Interviewer: The target is the F5/8 type C domain of Drosophila melanogaster Neurexin-4: CNQPLMERAVLTATSSLTERGPDKARLNGNAAWTPVENTYNHFLTLDLGDPRMVRKIATMGRMHTDEFVTEYIVQYSDDGEFWRSYVNPTSEPQMFKGNSDGNSIHYNVFEVPIIAQWVRINPTRWHDRISMRVELYGC

The starting design is a 90-residue minibinder: MSTKEKFKKIAKVFESVFGAGYLVVEAVSPEGILSIFAYKDPDTKIRVDLVLEGDTIVYIIGEGPPREIRFSEENIRALAEEVKRLLDAL

Modelled complex:
Amino acid sequence: CNQPLMERAVLTATSSLTERGPDKARLNGNAAWTPVENTYNHFLTLDLGDPRMVRKIATMGRMHTDEFVTEYIVQYSDDGEFWRSYVNPTSEPQMFKGNSDGNSIHYNVFEVPIIAQWVRINPTRWHDRISMRVELYGC
Amino acid sequence: MSTKEKFKKIAKVFESVFGAGYLVVEAVSPEGILSIFAYKDPDTKIRVDLVLEGDTIVYIIGEGPPREIRFSEENIRALAEEVKRLLDAL
């Protein structure tokens, strides 16, 4: 249970710059999703089509730039409208360490797997500009 | 209206009141407690825990005392605005 999950996913976002839409957020691409504003309250949403068991996430920044997310929260939903945060053992939102450059992949494991159709990523810290590529793994 | 639908309404009103520049996220415990976390920056947040008792929302802001409001958009918006004022003061 460690297969890439996003091949057929529908990707959406709160906003994006021209040529940096959510469709550019696939891990194997050479661009990234970048929201219009460099602020909180932006998310990249991944509609997996069906409920899946999500065990691991990989992120990258924008290739050949200093634009990358360094910390994020993961949310998930059963209906695409009500969102729950992945929480740590003290029942607070888990702050996941993200990337340290635009080129390298960074992995995070969900110790308790997410079971959901919709997953979204909320950047909380970044270097220079929010820019993100992503893949989910599971079954 | 189910508990899930009521929680969704509460969450949507909070998200609307805070708007751009804040991060508002939610968690639901196995016991049916809705927790709302509002951040004005990564190190500054306020937590609200809520339960539904019929049409009554029983809630706690941070470590404060339990309080009650009737479930309505107007009351939920007033609560969210109070929480925003408290967060802004931190």

How does it sit?

Designer: Every structure and binding change here is a computational prediction, not an observation. On the binder's first helix, Phe7, Lys8 and Ala11 surround target Phe82, while Lys4 pairs with target Asp79 and Lys8 with Asp79 and Glu81. Binder Glu26 joins target Ser85 backbone to backbone, and the binder's sheet covers target Tyr40, Gln75 and Pro93.

Interviewer: Binder Val25 rests on target Ile73, Gln75 and Pro93, and binder Pro42 on target Tyr40 and Arg125. With valine 25 to tyrosine and proline 42 to threonine, is binding tightened or loosened?

Designer: Greatly loosened, by prediction, with no reliable placement. Tyrosine may be too bulky, or the loop may need proline's stiffness.

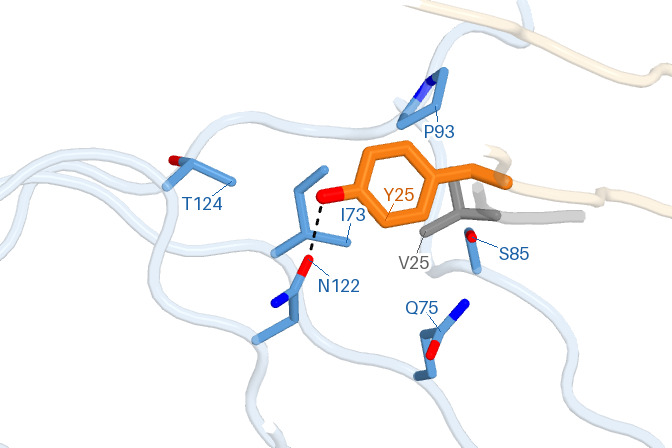
Valine 25 to tyrosine near target Ile73, Gln75 and Pro93, with the old side chain gray, the new orange and target residues blue. These views use one predicted model apiece and draw its polar contacts as dashes; the text follows the consensus of the predictions, so the two can differ.

Interviewer: Binder Lys4 pairs with target Asp79, and binder Lys40 grazes target Tyr40. Is binding impaired by lysine 4 to asparagine and lysine 40 to leucine?

Designer: Yes, predicted binding is impaired. Leu40 still grazes that tyrosine, but Asn4 only brushes target Arg84. Losing the Asp79 salt bridge plausibly contributes.

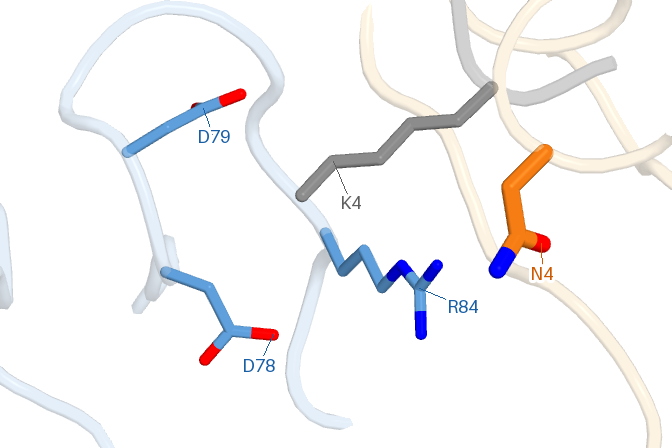
Lysine 4 to asparagine near target Asp79 and Arg84.

Interviewer: Binder Asp41 skims target Tyr40. After aspartate 41 to asparagine, does it bind more or less avidly?

Designer: Slightly more avidly in the model, so this becomes the working design. The contact stays faint, and binder Val28 now meets target Arg84. Shedding a negative charge may suit this rather acidic site.

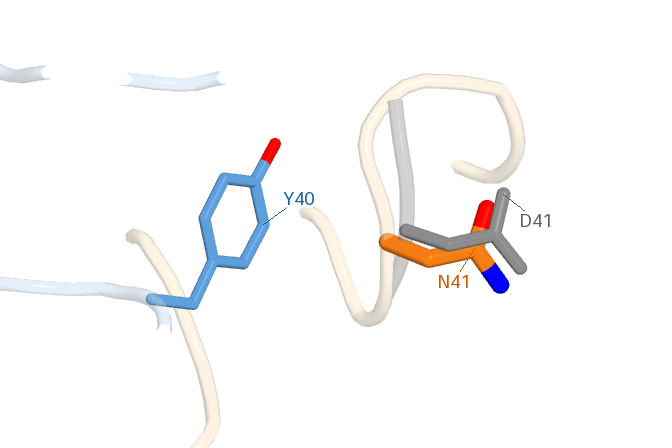
Aspartate 41 to asparagine beside target Tyr40.

Interviewer: Take lysine 4 to tyrosine, phenylalanine 37 to tyrosine and tyrosine 39 to arginine. Lys4 holds target Asp79, Phe37 covers target Glu92 and Pro93, and Tyr39 meets target Met95. Which way, if any, does binding move?

Designer: Sharply downward, as computed. No dependable complex emerges, so contacts cannot single out a cause.

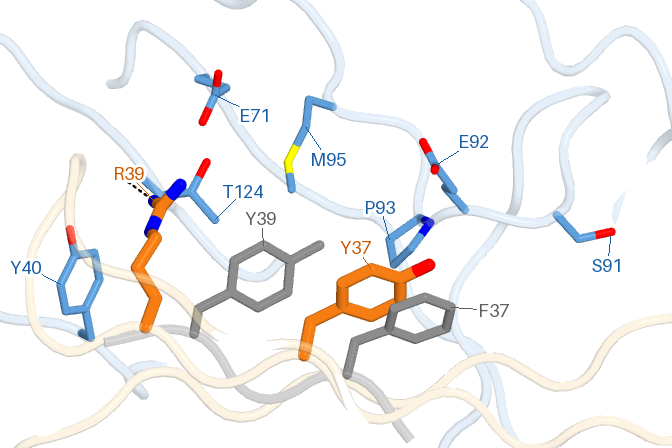
Tyrosine 39 to arginine and phenylalanine 37 to tyrosine near target Glu92, Pro93 and Met95.

Interviewer: Binder Lys12 just reaches target Glu81. Is lysine 12 to asparagine likely to hurt?

Designer: Yes, it is expected to. Asn12 makes no lasting contact. Even a loosely placed lysine may attract the acidic loop, and asparagine also suits helices less well.

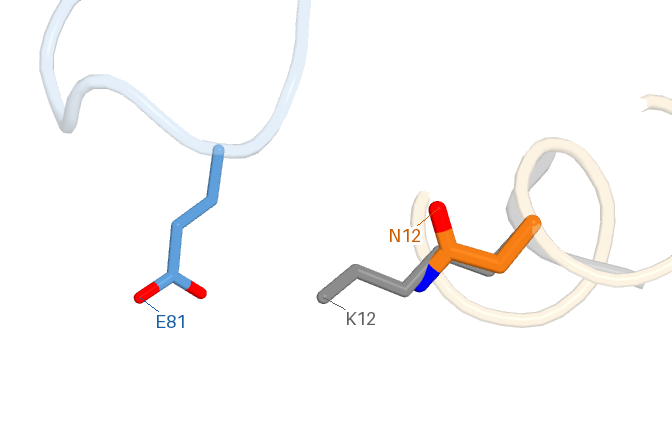
Lysine 12 to asparagine beside target Glu81.

Interviewer: Binder Glu26 hydrogen-bonds with target Ser85, while binder Ala78 has no steady partner. Do glutamate 26 to alanine and alanine 78 to arginine tighten or loosen binding?

Designer: They tighten predicted binding, and both are kept. Ala26 retains the backbone pairing, which needs no particular side chain, and Arg78 stays off the interface. Both make the binder more positive, which may help, though no new contact explains the gain.

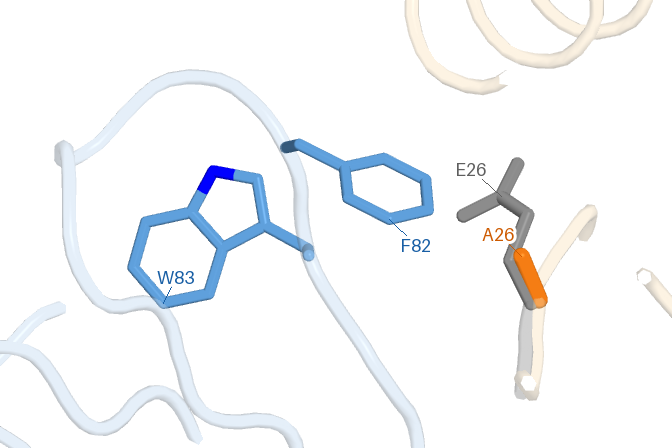
Glutamate 26 to alanine near target Phe82 and Trp83.

Interviewer: Next come lysine 4 to tyrosine, lysine 9 to leucine and alanine 20 to proline. Lys4 bridges to target Asp79, Lys9 lacks a steady partner, and Ala20 brushes target Asn41. Is binding impaired?

Designer: No, the model has it slightly enhanced, and all three join the working design. Tyr4 hydrogen-bonds to target Asp79 and leans on Phe82, while Leu9 and Pro20 add no contacts. Tyrosine's combination of hydroxyl and ring may help, but its effect isn't isolated.

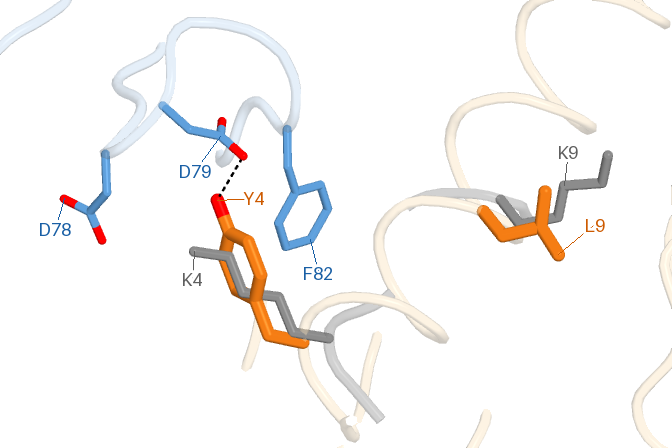
Lysine 4 to tyrosine and lysine 9 to leucine, with target Asp79 and Phe82.

Interviewer: Binder Lys8 pairs with target Asp79 and Glu81 and lies against Phe82. After lysine 8 to valine, is binding more or less avid?

Designer: Apparently neither; computed binding is about unchanged, so lysine stays. Val8 loses the salt bridges but still meets target Phe82, as binder Ala26 now does. Exposed salt bridges may add little here.

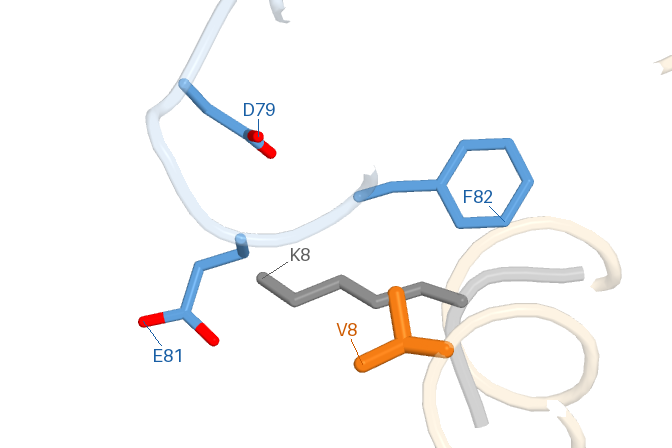
Lysine 8 to valine near target Asp79, Glu81 and Phe82.

Interviewer: Binder Asn41 and Lys45 lightly touch target Tyr40 and Glu92, respectively. Where would asparagine 41 to glutamate and lysine 45 to tyrosine move binding?

Designer: Downward, by prediction. Tyr45 hydrogen-bonds to target Glu92, and Glu41 remains peripheral. The shift toward negative charge may outweigh the new bond.

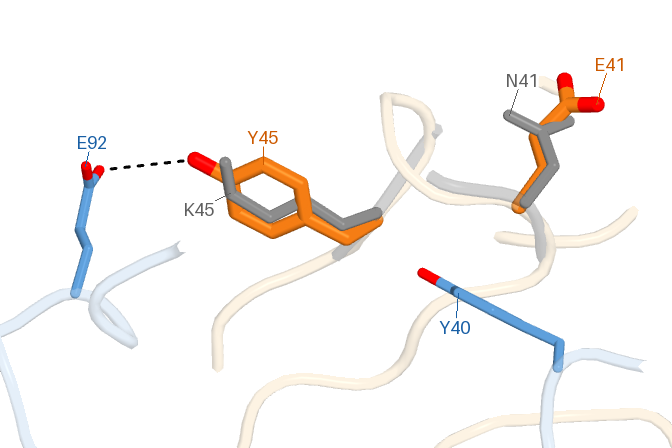
Lysine 45 to tyrosine and asparagine 41 to glutamate near target Tyr40 and Glu92.

Interviewer: Those two positions start from the same light contacts, and binder Val25 sits on target Gln75, Ser85 and Pro93. Would valine 25 to leucine, asparagine 41 to aspartate and lysine 45 to tyrosine hurt?

Designer: Yes, the modelled interaction suffers. The binder sits differently: Leu25 only skims the surface, Asp41 loses contact, and Tyr45 lands on target Thr39 and Tyr40. The longer leucine may not fit the earlier arrangement.

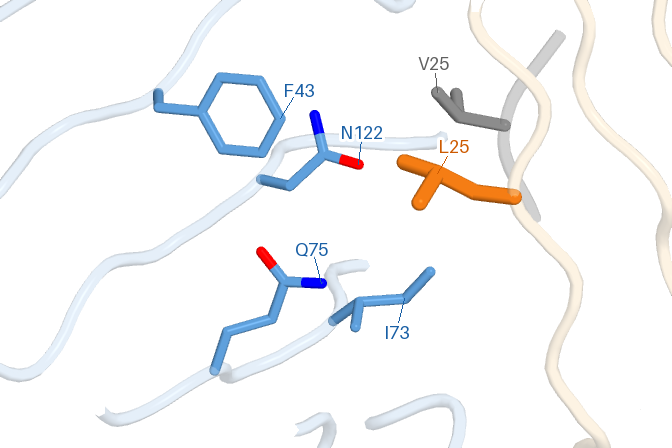
Valine 25 to leucine near target Phe43, Ile73 and Gln75, with the old binder laid onto the new pose.

Interviewer: Binder Val25 again starts on target Gln75, Ser85 and Pro93. Binder Tyr39 covers target Tyr40, Pro93 and Met95, and binder Ile60 has no steady contact. With valine 25 to aspartate, tyrosine 39 to arginine and isoleucine 60 to arginine, is binding tightened or loosened?

Designer: Slightly tightened in the prediction, and all three carry forward. Asp25 hydrogen-bonds to target Gln75 and Arg39 to target Asn122, while Arg60 stays unengaged. Those target amides seem to welcome polar partners. Arg39 also appeared in a much poorer mutant, so its company evidently matters.

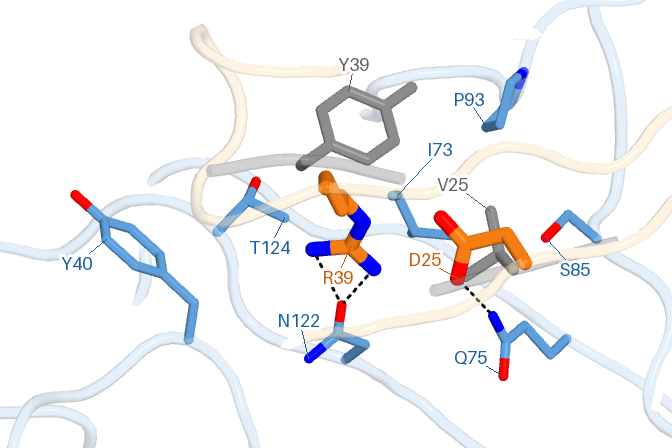
Valine 25 to aspartate and tyrosine 39 to arginine near target Gln75 and Asn122.

Interviewer: Now tyrosine 4 to lysine, aspartate 25 to glutamine and asparagine 41 to valine. Tyr4 holds target Asp79 and Phe82, Asp25 bonds to target Gln75, and binder Asn41 now rests on target Tyr40. More avid or less?

Designer: Far less, the model suggests, with no trustworthy pose. Disturbing three contact points together may be too much.

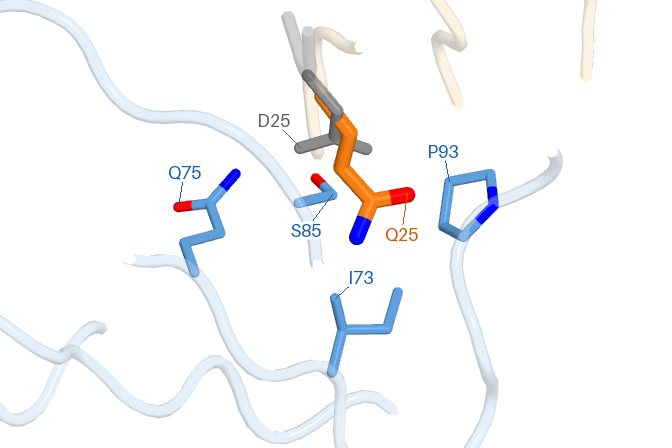
Aspartate 25 to glutamine near target Gln75 and Ser85.

Interviewer: Binder Arg39 and Asn41 engage target Asn122 and Tyr40, respectively, while binder Asp88 is unengaged. In what direction do arginine 39 to phenylalanine, asparagine 41 to proline and aspartate 88 to asparagine move binding?

Designer: Steeply downward, as predicted. Phe39 trades the hydrogen bond for contact with target Met95. Pro41 still meets target Tyr40 but may distort its own strand, and binder Phe7 and Leu23 lose target Phe82 and Tyr40, respectively.

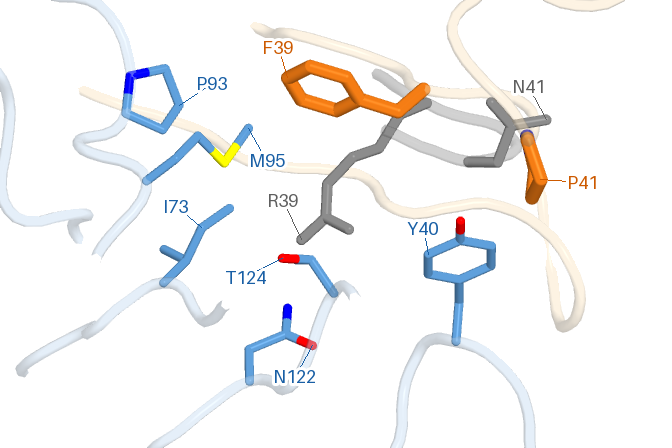
Arginine 39 to phenylalanine and asparagine 41 to proline near target Tyr40, Met95 and Asn122.

Interviewer: Binder Asn41 lies on target Tyr40, and binder Asp43 now lacks a steady partner. Are asparagine 41 to glutamate and aspartate 43 to asparagine likely to hurt?

Designer: Yes, badly, by computation. Yet Glu41 hydrogen-bonds to the backbone of target Tyr40, and Asn43 to target Arg125. Binder Leu23 leaves target Tyr40 and Asn41, which may cost more than those bonds repay.

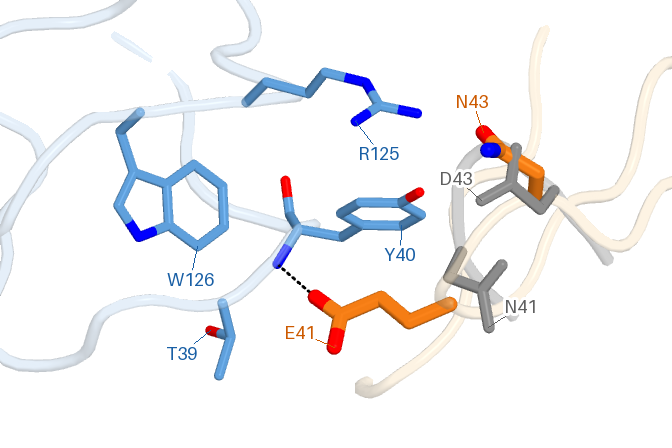
Asparagine 41 to glutamate and aspartate 43 to asparagine near target Tyr40 and Arg125.

Interviewer: Consider tyrosine 4 to methionine, leucine 23 to asparagine and phenylalanine 37 to threonine. Tyr4 touches target Asp79 and Phe82; Leu23, target Tyr40, Asn41 and Phe43; and Phe37, target Glu92 and Pro93. Tighter or looser?

Designer: Much looser in the model, which finds no convincing fit. Small polar residues at 23 and 37 probably sacrifice hydrophobic packing, and methionine lacks tyrosine's hydroxyl.

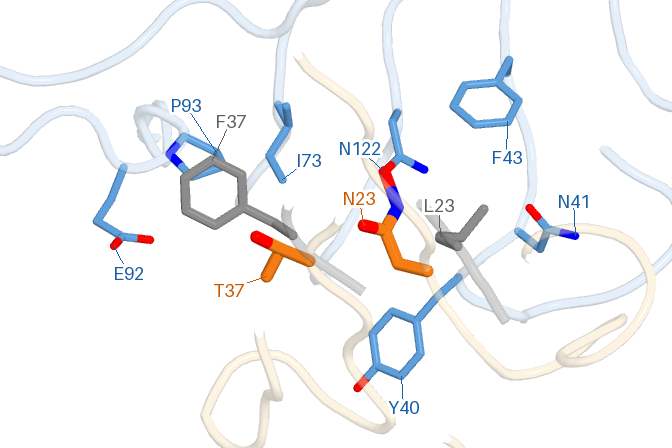
Leucine 23 to asparagine and phenylalanine 37 to threonine near target Tyr40, Phe43 and Pro93.

Interviewer: Is binding impaired by leucine 23 to methionine alone, on that same target patch of Tyr40, Asn41 and Phe43?

Designer: No, predicted binding is about preserved, and leucine stays. Met23 covers the same residues, suggesting that a similarly sized hydrophobic side chain suffices.

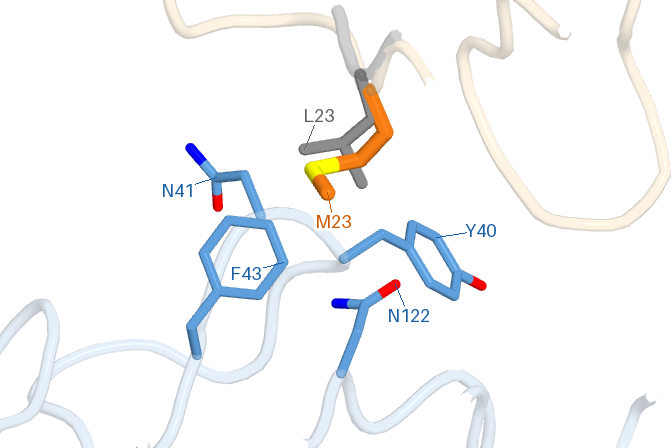
Leucine 23 to methionine near target Tyr40, Asn41 and Phe43.

Interviewer: Binder Asn41 still leans on target Tyr40. After asparagine 41 to aspartate alone, is binding more or less avid?

Designer: Less avid, by prediction. Asp41 keeps that contact with nearly the same shape, which points to charge and agrees with the earlier reverse mutation.

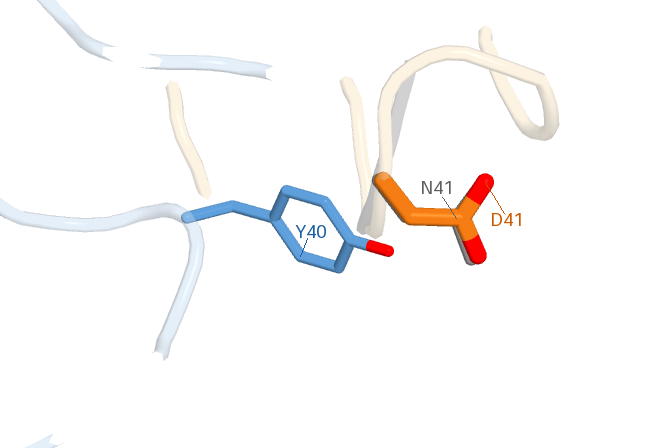
Asparagine 41 to aspartate beside target Tyr40.

Interviewer: Which design comes out best overall?

Designer: The working design that gained Asp25, Arg39 and Arg60, and also carries Tyr4, Leu9, Pro20, Ala26, Asn41 and Arg78. It has a confidently modelled interface and is predicted to bind far better than the start: MSTYEKFKLIAKVFESVFGPGYLVDAAVSPEGILSIFARKNPDTKIRVDLVLEGDTIVYRIGEGPPREIRFSEENIRRLAEEVKRLLDAL

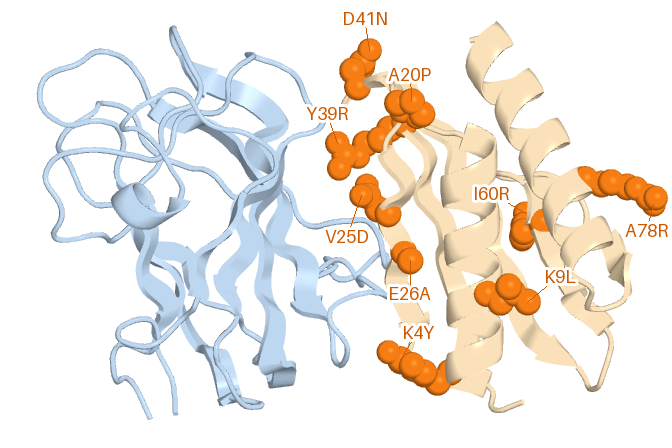
The final complex, with the target pale blue, the binder pale orange and side chains that differ from the start as orange spheres.

Interviewer: What does this target want from a binder?

Designer: The predictions favor enclosing target Phe82 with binder Tyr4, Phe7, Ala11 and Val28, plus lysine or valine at 8. Along the binder's sheet, they favor backbone pairing from 26 to target Ser85, leucine or methionine at 23 against target Tyr40 and Phe43, and phenylalanine at 37 over target Pro93. Binder Asp25 and Arg39 suit target Gln75 and Asn122, though their benefit appears only in combination.

They disfavor negative charge at binder position 41 and trading Lys12 for asparagine. Less certainly, since those mutations came in groups, they disfavor longer side chains at 25, proline at 41, and small polar residues at 23 and 37.